# Mutational analysis of an antibody Fv designed against a streptococcal thioesterase domain

The target was a thioesterase domain-containing protein from Streptococcus.

Target sequence (residues cited without a prefix): MTTEVTESALNYYGNAHGGYLFTLCDQMAGIMARSTGVDAVTLQANVNYLKAGHLGDRLTIEGTFLHKGRKAQLIEVTARNQDGLLLTKVSVTMFVTS

Starting Fv (heavy chain H: and light chain L:, each numbered sequentially): VH: QVQLTESGPGLVAPSQSLSITCTVSGFSLTTYQLHWVRQPPGKGLEWLVVILGDGKKFYNSALKSRLSISKDNSKSQVFLKMNSLQTDDTAMYYCARERAMEYWGQGTTLTVSS VL: DIELTQSPATLSVTPGDSVSLSCRASQSVGSDLHWYQQKSHESPRLLIKYADELESGIPSRFSGSGSGTDFTLSINSVETEDFGMYFCQQSYGNSFTFGGGTKLEIK

Predicted starting complex, target first:
């Protein structure tokens, strides 16, 4: 998934808001869980904000399954800018509801 | 292949206006942001202005009253205008791509002389 | 505006020496600090991006370090082609700034 940082995504200091980066990563985890044919909700997430994002950055959001269980899926999601710089890393536990 | 090429008038008189063009190839101006940077002879680099892919603009605060930037995405051109030129505006003018400026043009020389 | 102060202004060395160039920001720029080389009559060339990431095609004798306000460009075993000007540049936010430069010259 790719997206661009717009003005509505900025914090007070003019950088991409942490919540914005987290939302993109959580959305990716949800998309990945549903791609396995299930309904799922986020049970838990751990987020690390490593580097600042900026207005006009082109973000690449990528997810990797660490575990695909019957009731729980563990997904690692990264957000990188156009230069490959790692901005945010999220570990998401999805709870299967279907 | 990414290329940037500046073009301009070379010589202008004081109090006149500068108009210079950066022509790009190998990438889209709707995606990549473009900067203008100048360098007076024997001196350091001075950032002037940036235009983002969506057209939003940010200016060097000391020069913003004299600077204007625009672009034509379909022609792959970015335009810099500077009003009220003085002799200390004599410099090499470069365009450069992105926040970490990985690609630069060869520059175009502006001489402001009476 | 974020000011970048480079030191020393001039550094005279013999080929084979190892050197360090300093860039200090007036306020934190995180890791949004880049290094450029400029040789006589040439455009600047990006060496290091985001404080410590070597740009593709740049020799491994160049390295960068630092975060926040203090940054260093290091050259292990300077070669004759390395002489010239070195500039740091910050990209924190949308007001960009260059340092005044350090001239690396032959002793």
């Amino acid at each position: 998934m790719t997206t661009e940082v717009t003005e509505s995504a900025l914090n007070y200091y003019g950088n991409a808001h942490g919540g914005y980066l987290f939302t993109l990563c959580d959305q990716m985890a949800g998309i990945m869980a549903r791609s396995t044919g299930v309904d799922a909700v986020t049970l838990q997430a751990n987020v690390n904000y490593l580097k600042a994002g900026h207005l006009g950055d082109r973000l690449t959001i990528e997810g990797t399954f660490l575990h695909k269980g019957r009731k729980a899926q563990l997904i690692e999601v990264t957000a990188r800018n156009q230069d490959g710089l790692l901005l945010t890393k999220v570990s998401v536990t999805m709870f299967v509801t279907s | 292949q990414v290329q940037l090429t500046e073009s301009g008038p070379g010589l202008v008189a004081p109090s006149q206006s500068l108009s210079i063009t950066c022509t790009v190839s190998g990438f889209s101006l709707t995606t990549y942001q473009l900067h203008w940077v100048r360098q007076p002879p024997g001196k350091g680099l001075e950032w002037l202005v940036v235009i983002l892919g969506d057209g939003k603009k940010f200016y060097n605060s000391a020069l913003k009253s004299r600077l204007s930037i625009s672009k034509d995405n379909s022609k792959s051109q970015v335009f810099l205008k500077m009003n009220s030129l003085q002799t200390d505006d004599t410099a090499m003018y470069y365009c450069a791509r992105e926040r970490a400026m990985e690609y630069w043009g060869q520059g175009t020389t502006l001489t402001v002389s009476s | 505006d974020i000011e970048l102060t480079q030191s020393p202004a001039t550094l005279s060395v013999t080929p084979g020496d190892s050197v360090s160039l300093s860039c200090r920001a007036s306020q934190s720029v995180g890791s949004d600090l880049h290094w450029y080389q400029q040789k006589s009559h040439e455009s600047p060339r990006l060496l290091i991006k985001y404080a410590d990431e070597l740009e593709s095609g740049i020799p491994s004798r160049f390295s960068g370090s630092g975060s926040g306000t203090d940054f260093t460009l290091s050259i292990n075993s300077v070669e004759t082609e390395d002489f010239g000007m070195y500039f740091c540049q910050q990209s924190y936010g949308n007001s960009f700034t260059f340092g005044g430069g350090t001239k690396l010259e032959i002793k």

Every statement about binding was inferred from predicted structures, and neither the structures nor the outcomes were measured.

1. The framework mutation L:K49G was predicted to destabilize binding. L:Lys49 had only grazed Asp83, yet with glycine the Fv could not be placed reliably on the target. So light a contact hardly explains the loss, although the lysine may have offered a favorable charge or supported the neighboring loop. The starting sequence remained the working design.

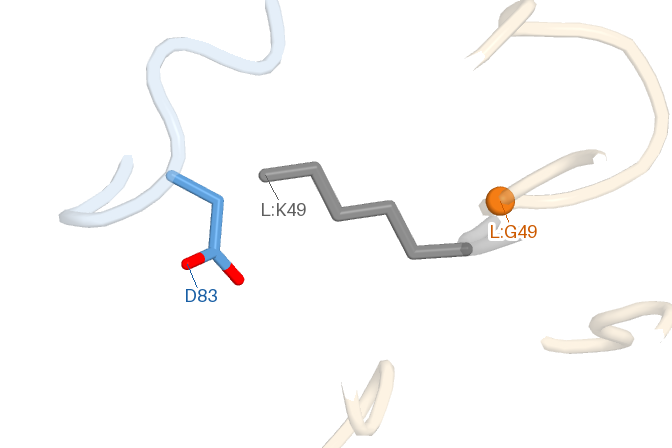
L:K49G beside Asp83, with the old side chain in gray, the new one in orange and target residues in blue. These views use one predicted model apiece and draw its polar contacts as dashes; the text goes by what most predictions agree on, which may be fewer bonds.

2. Given H:Y32R + H:L52M + L:Y92H + L:N94V, the variant was expected to fall short of the working design. H:Tyr32 had rested against Arg58 and H:Leu52 against Leu55, while L:Tyr92 had hydrogen-bonded to Asn15 and L:Asn94 had brushed Leu55. No dependable binding mode emerged. An arginine next to Arg58 may have been repelled, but no mutation was isolated, and the set was discarded.

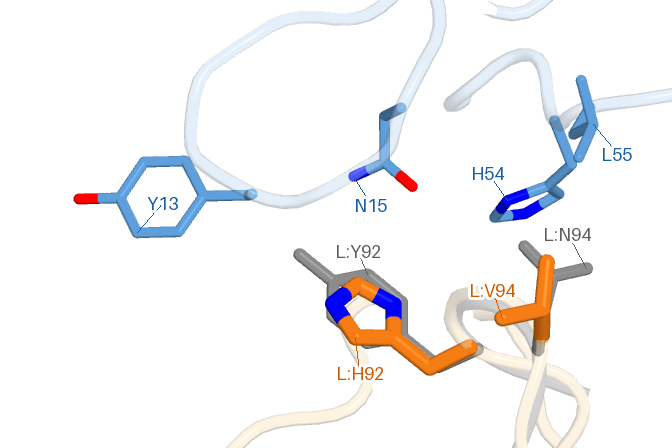
L:Y92H and L:N94V with Tyr13, Asn15, His54 and Leu55.

3. The H:K56H + H:R99Q + L:S31E + L:E53Y change hurt predicted binding. It replaced a salt bridge partner of Glu7 (H:Lys56), a neighbor of His54 (H:Arg99), a hydrogen-bond partner of Lys51 (L:Ser31) and a marginal contact with Leu85 (L:Glu53). The variant's position was uncertain, and it was rejected. Removing positive charge, particularly opposite Glu7, was one plausible cause.

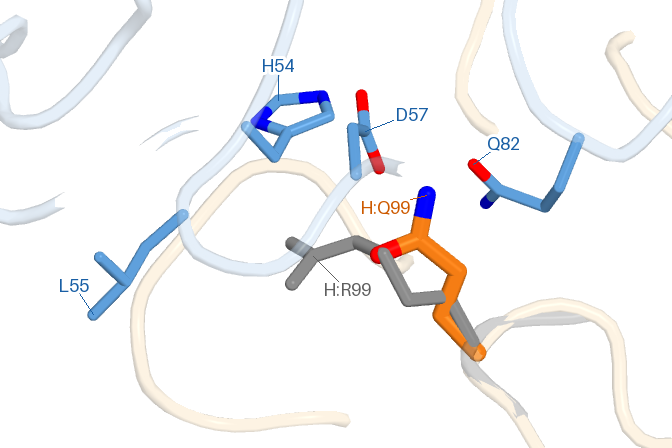
H:R99Q, with the variant laid onto the earlier design's pose, near His54, Leu55, Asp57 and Gln82.

4. With L:D32H + L:N94L, the modelled interaction was undermined. L:Asp32 in CDR-L1 had hydrogen-bonded to His54 and lain against it, whereas L:Asn94 had scarcely reached Leu55. The variant had no well-defined pose and was dropped. A bulkier histidine may have been a poor substitute for the carboxylate, although the leucine could also have contributed.

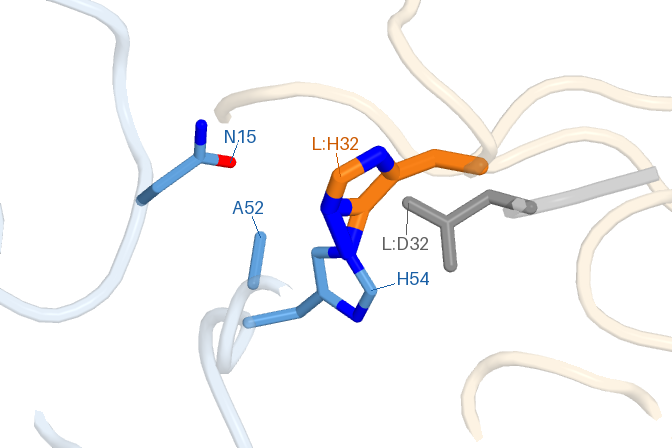
L:D32H with Asn15, Ala52 and His54.

5. H:D54F was predicted to bring a probable gain in affinity. H:Asp54 in CDR-H2 had held its negative charge close to that of Glu4, whereas the phenylalanine lay against both Glu4 and Leu55. The mutation apparently exchanged a repulsion for nonpolar contact, and the variant became the working design.

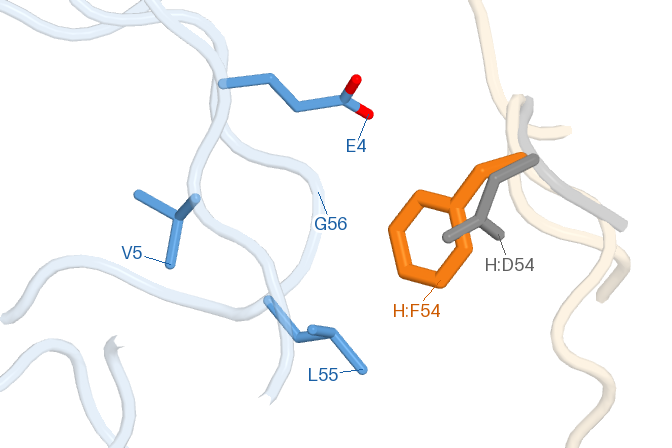
H:D54F with Glu4, Val5, Leu55 and Gly56.

6. For H:E98W, the computed verdict was strongly destabilizing. H:Glu98 in CDR-H3 had formed a salt bridge with Arg58, and the tryptophan variant could not be docked with any certainty. The large indole may have fitted poorly here while supplying nothing in place of the ion pair. Glutamate was retained.

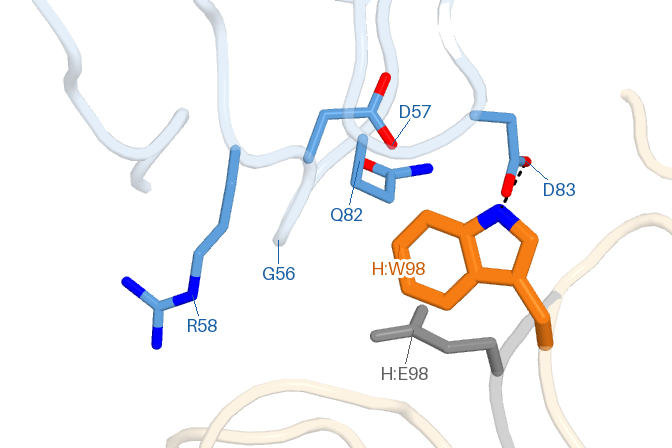
H:E98W with Gly56, Asp57, Arg58, Gln82 and Asp83.

7. Given H:L52N + H:F54L + L:D32E + L:Y50A, the variant was expected to bind far less well than the working design. H:Leu52 and H:Phe54 had both covered Leu55, and L:Asp32 had bonded to His54. L:Tyr50 had hydrogen-bonded to Asn81 and Asp83 while resting on Asp83 and Leu85. No reliable complex was obtained, perhaps because nonpolar surface was stripped from two patches at once, and the set was rejected.

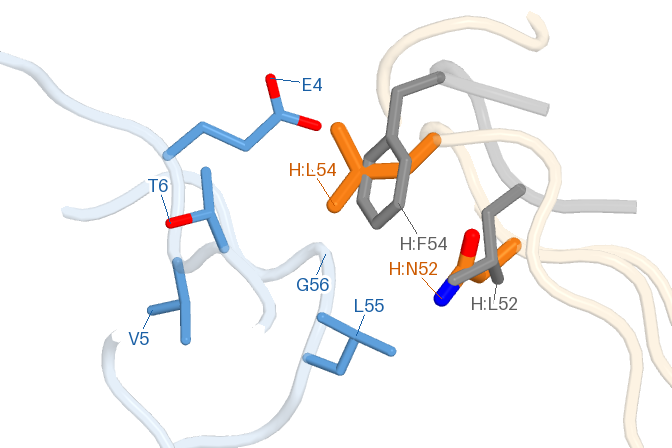
H:F54L and H:L52N with Glu4, Val5, Thr6, Leu55 and Gly56.

8. The L:Y50F + L:E53S change in CDR-L2 was neutral for predicted binding. L:Phe50 lost the hydrogen bonds to Asn81 and Asp83 but stayed against Asp83 and Leu85, and L:Ser53 gave up the glutamate's faint contact with Leu85. This suggested that the ring mattered more than its hydroxyl, unless the two mutations offset each other. The working design was unchanged.

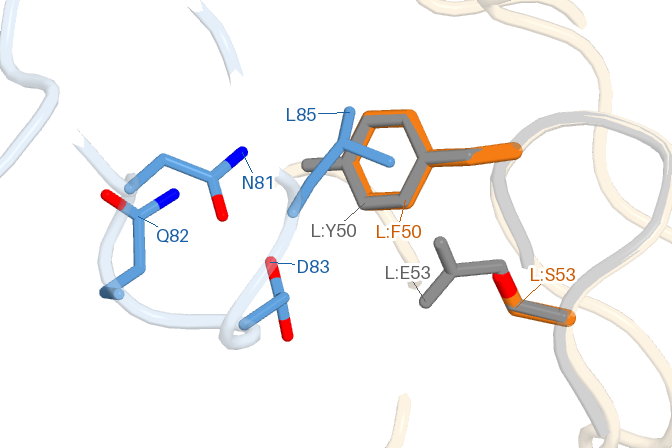
L:Y50F and L:E53S with Asn81, Gln82, Asp83 and Leu85.

9. With H:T31H + L:G93P, the modelled strength of the interaction was essentially undisturbed. H:His31 met Arg58 as threonine had, including a backbone hydrogen bond that needs no particular side chain. L:Pro93 skimmed Tyr13, Gly14 and Asn15, as well as the His54 that glycine had grazed. Elsewhere, H:Arg99 and L:Lys49 bonded to the backbones of Leu55 and Asp83, respectively, and L:Glu53 settled against Leu85. These additions brought no clear benefit, and neither mutation was kept.

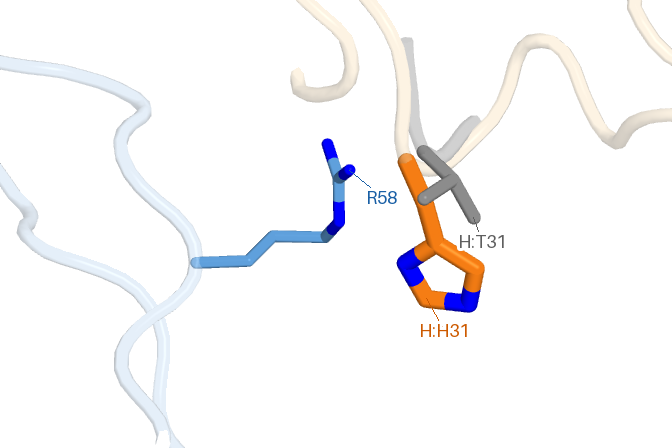
H:T31H beside Arg58.

10. The prediction for H:L29D was a likely gain in affinity. H:Leu29 in CDR-H1 had made no consistent target contact, whereas the aspartate formed a salt bridge with Arg58. H:Gln33 gained a hydrogen bond to the Gly56 backbone, and the backbones of H:Gly53 and H:Phe54 bonded to Glu4. H:Thr31 and H:Tyr32 eased away from the Arg58 side chain, and H:Glu102 no longer lay near the like-charged Asp83. The benefit may have come from this resettling as much as from the ion pair. The mutation was carried forward.

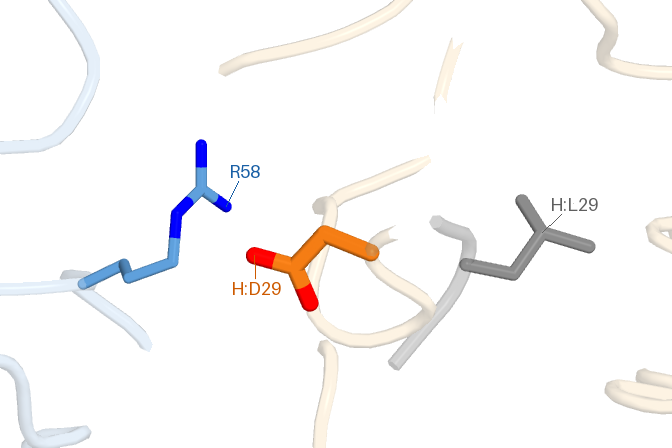
H:L29D beside Arg58, with the old binder laid onto the new pose.

11. H:Y32L + H:L52R + L:D32S + L:Y92W was computed to be strongly destabilizing for binding. H:Tyr32 had been only lightly in touch with Arg58, but H:Leu52 had lain against Leu55 and Gly56, and both L:Asp32 and L:Tyr92 had engaged His54. The variant found no convincing pose and was discarded. A long, charged arginine on the nonpolar Leu55 patch was a possible, though unisolated, cause.

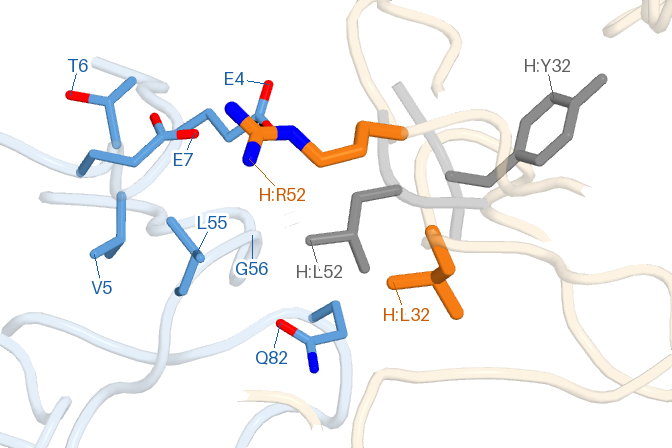
H:L52R and H:Y32L with Glu4, Val5, Thr6, Glu7, Leu55, Gly56 and Gln82.

12. Given L:N94P, the variant was expected to roughly equal the working design. L:Asn94 in CDR-L3 had only brushed Leu55, and proline made no lasting contact, so little appeared to be at stake. Asparagine was retained.

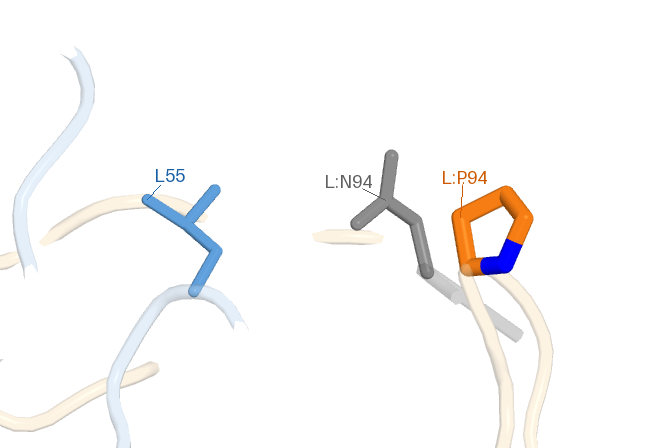
L:N94P near Leu55.

13. The H:T31Y + H:E98Q + H:R99T + L:Y50L change severely hurt predicted binding. H:Arg99 had by then lain against His54, bonded to the Leu55 backbone and formed a salt bridge with Asp57, a span that threonine is too short to cover. The set also removed the charge pairing H:Glu98 with Arg58 and the L:Tyr50 ring over Asp83 and Leu85, and altered H:Thr31, whose backbone had bonded to Arg58. With no trustworthy pose, the loss could not be apportioned. The variant was rejected.

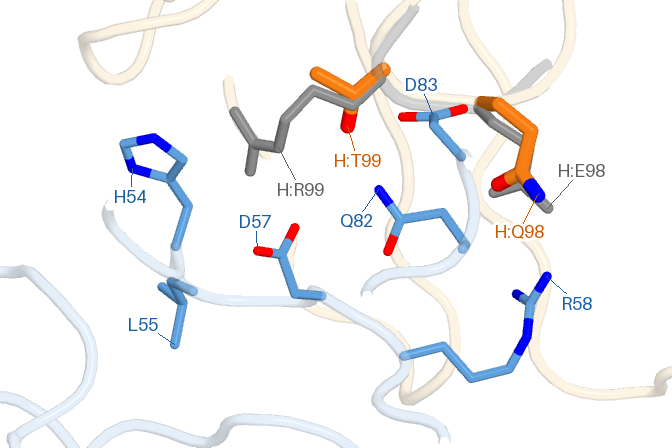
H:R99T and H:E98Q, with the variant laid onto the earlier design's pose, near His54, Leu55, Asp57, Arg58, Gln82 and Asp83.

14. With L:E53M + L:Y92N, the modelled interaction was reinforced. L:Met53 lay against Leu85, which glutamate had scarcely reached. L:Asn92 kept only a trace of the tyrosine's contact with His54, and L:Ser31 came to rest on Lys51. An uncharged, flexible side chain plausibly suited a leucine close to the acidic Asp83, but the mutations were not separated. Both entered the working design.

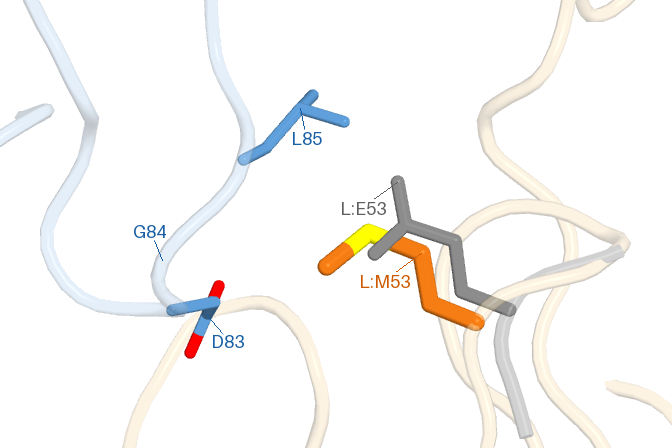
L:E53M with Asp83, Gly84 and Leu85.

15. H:T31L + H:L34M + H:E98Y + L:F96Y probably raised affinity, according to the prediction. H:Tyr98 kept the glutamate's contact with Gln82 but lost its salt bridge to Arg58, and H:Leu31 lost the backbone bond to Arg58. Positions H:34 and L:96 made no regular target contact before or after. Meanwhile, H:Tyr32 returned to Arg58 and H:Gln33 both bonded to and rested on Gln82, although L:Ser31 and L:Asp32 lost close contact with Lys51 and His54, respectively. The H:Glu98 salt bridge was therefore dispensable in this setting, and tyrosine may have fitted where the larger tryptophan had not. All four mutations were kept, with none individually credited.

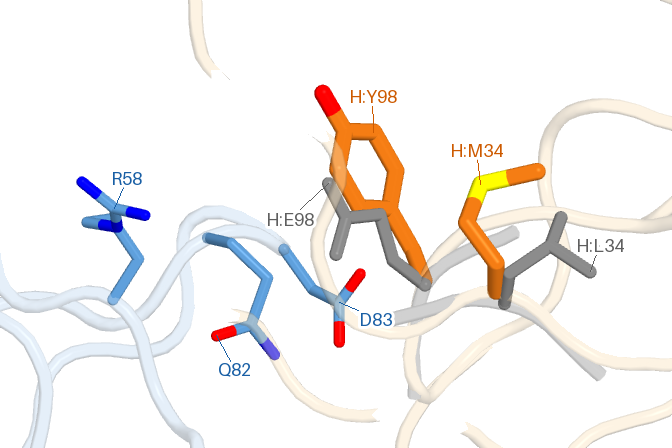
H:E98Y and H:L34M with Arg58, Gln82 and Asp83.

16. For H:F58W + H:Y98R, the predicted verdict was a large destabilization. H:Trp58 still lay against Leu55 and H:Arg98 against Gln82, while L:Asp32 regained close contact with His54 and H:Phe54 lost contact with Glu7. These small shifts did not explain so large a decline. Repulsion between H:Arg98 and Arg58, or crowding by the indole, may have contributed. The pair was dropped.

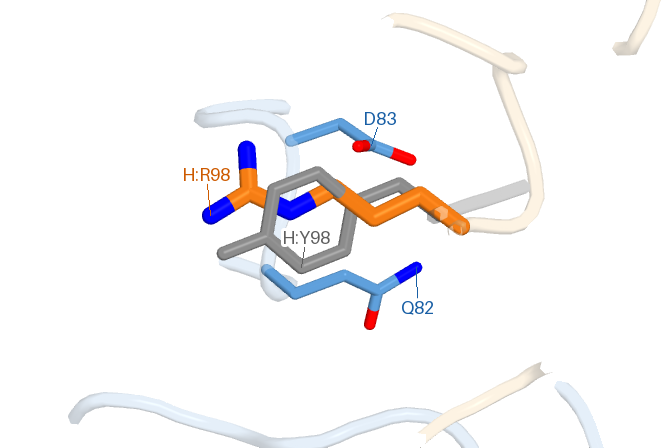
H:Y98R with Gln82 and Asp83.

17. Given H:L52I + H:F54L + L:D32T + L:Y50R, the variant was expected to fall far short of the working design. H:Phe54 had spread across Glu4, Thr6, Glu7 and Leu55, beside H:Leu52 on Leu55 and Gly56. L:Asp32 had bonded to His54, and L:Tyr50 had engaged Asn81, Asp83 and Leu85. The variant could not be positioned reliably and was rejected. As in step 7, the loss of two aromatic rings was a plausible cause, but all four positions changed together.

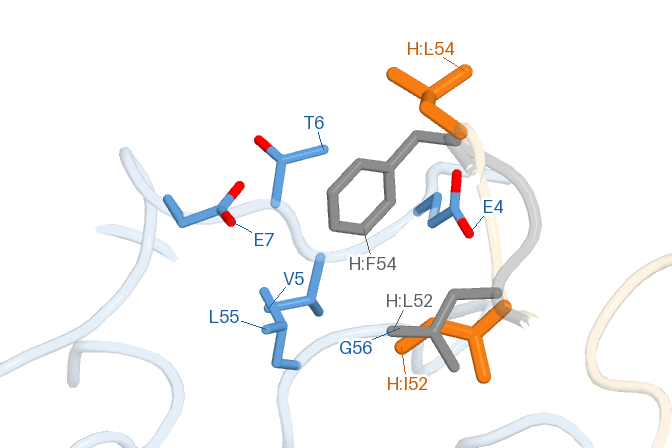
H:F54L and H:L52I, with the variant laid onto the earlier design's pose, near Glu4, Val5, Thr6, Glu7, Leu55 and Gly56.

The best design came from step 15 and was predicted to bind far better than the starting Fv, through a confidently modelled interface. It carried H:L29D + H:T31L + H:L34M + H:D54F + H:E98Y + L:E53M + L:Y92N + L:F96Y.

Final sequence: VH: QVQLTESGPGLVAPSQSLSITCTVSGFSDTLYQMHWVRQPPGKGLEWLVVILGFGKKFYNSALKSRLSISKDNSKSQVFLKMNSLQTDDTAMYYCARYRAMEYWGQGTTLTVSS VL: DIELTQSPATLSVTPGDSVSLSCRASQSVGSDLHWYQQKSHESPRLLIKYADMLESGIPSRFSGSGSGTDFTLSINSVETEDFGMYFCQQSNGNSYTFGGGTKLEIK

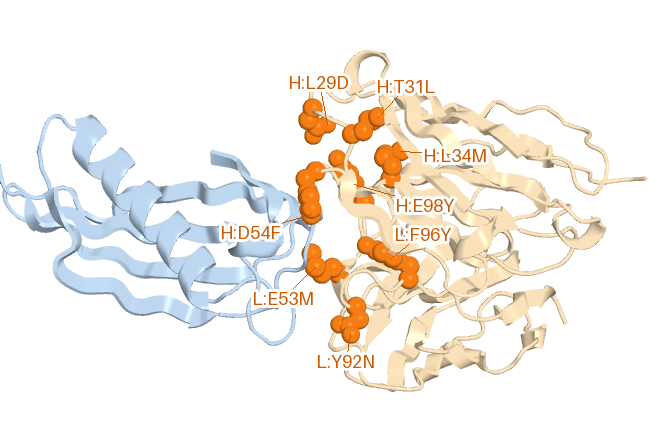
The whole final complex, with the target in pale blue, the binder in pale orange and side chains that differ from the start as orange spheres.

Overall, the predictions favored nonpolar cover for the target's two contacted leucines. Leu55 was met by H:Leu52, H:Phe54 and H:Phe58, and Leu85 by L:Met53 and an aromatic ring at L:50, whose hydroxyl appeared optional. Around these patches they favored complementary polar groups: H:Lys56 for Glu7, H:Arg99 for Asp57, L:Lys49 for the Asp83 backbone, L:Asp32 for His54, L:Ser31 for Lys51, and H:Gln33 with H:Tyr98 for Gln82. Aspartate at H:29 was favored on its own, although its salt bridge was not among the final contacts, where H:Tyr32 lay against Arg58.

The predictions argued most directly against an acid at H:54 facing Glu4, tryptophan at H:98 and glycine at L:49. On the weaker evidence of combined mutations, they also disfavored arginine at H:98, a smaller side chain at H:54, loss of the L:50 ring, and replacement of H:Leu52, H:Arg99 or L:Asp32.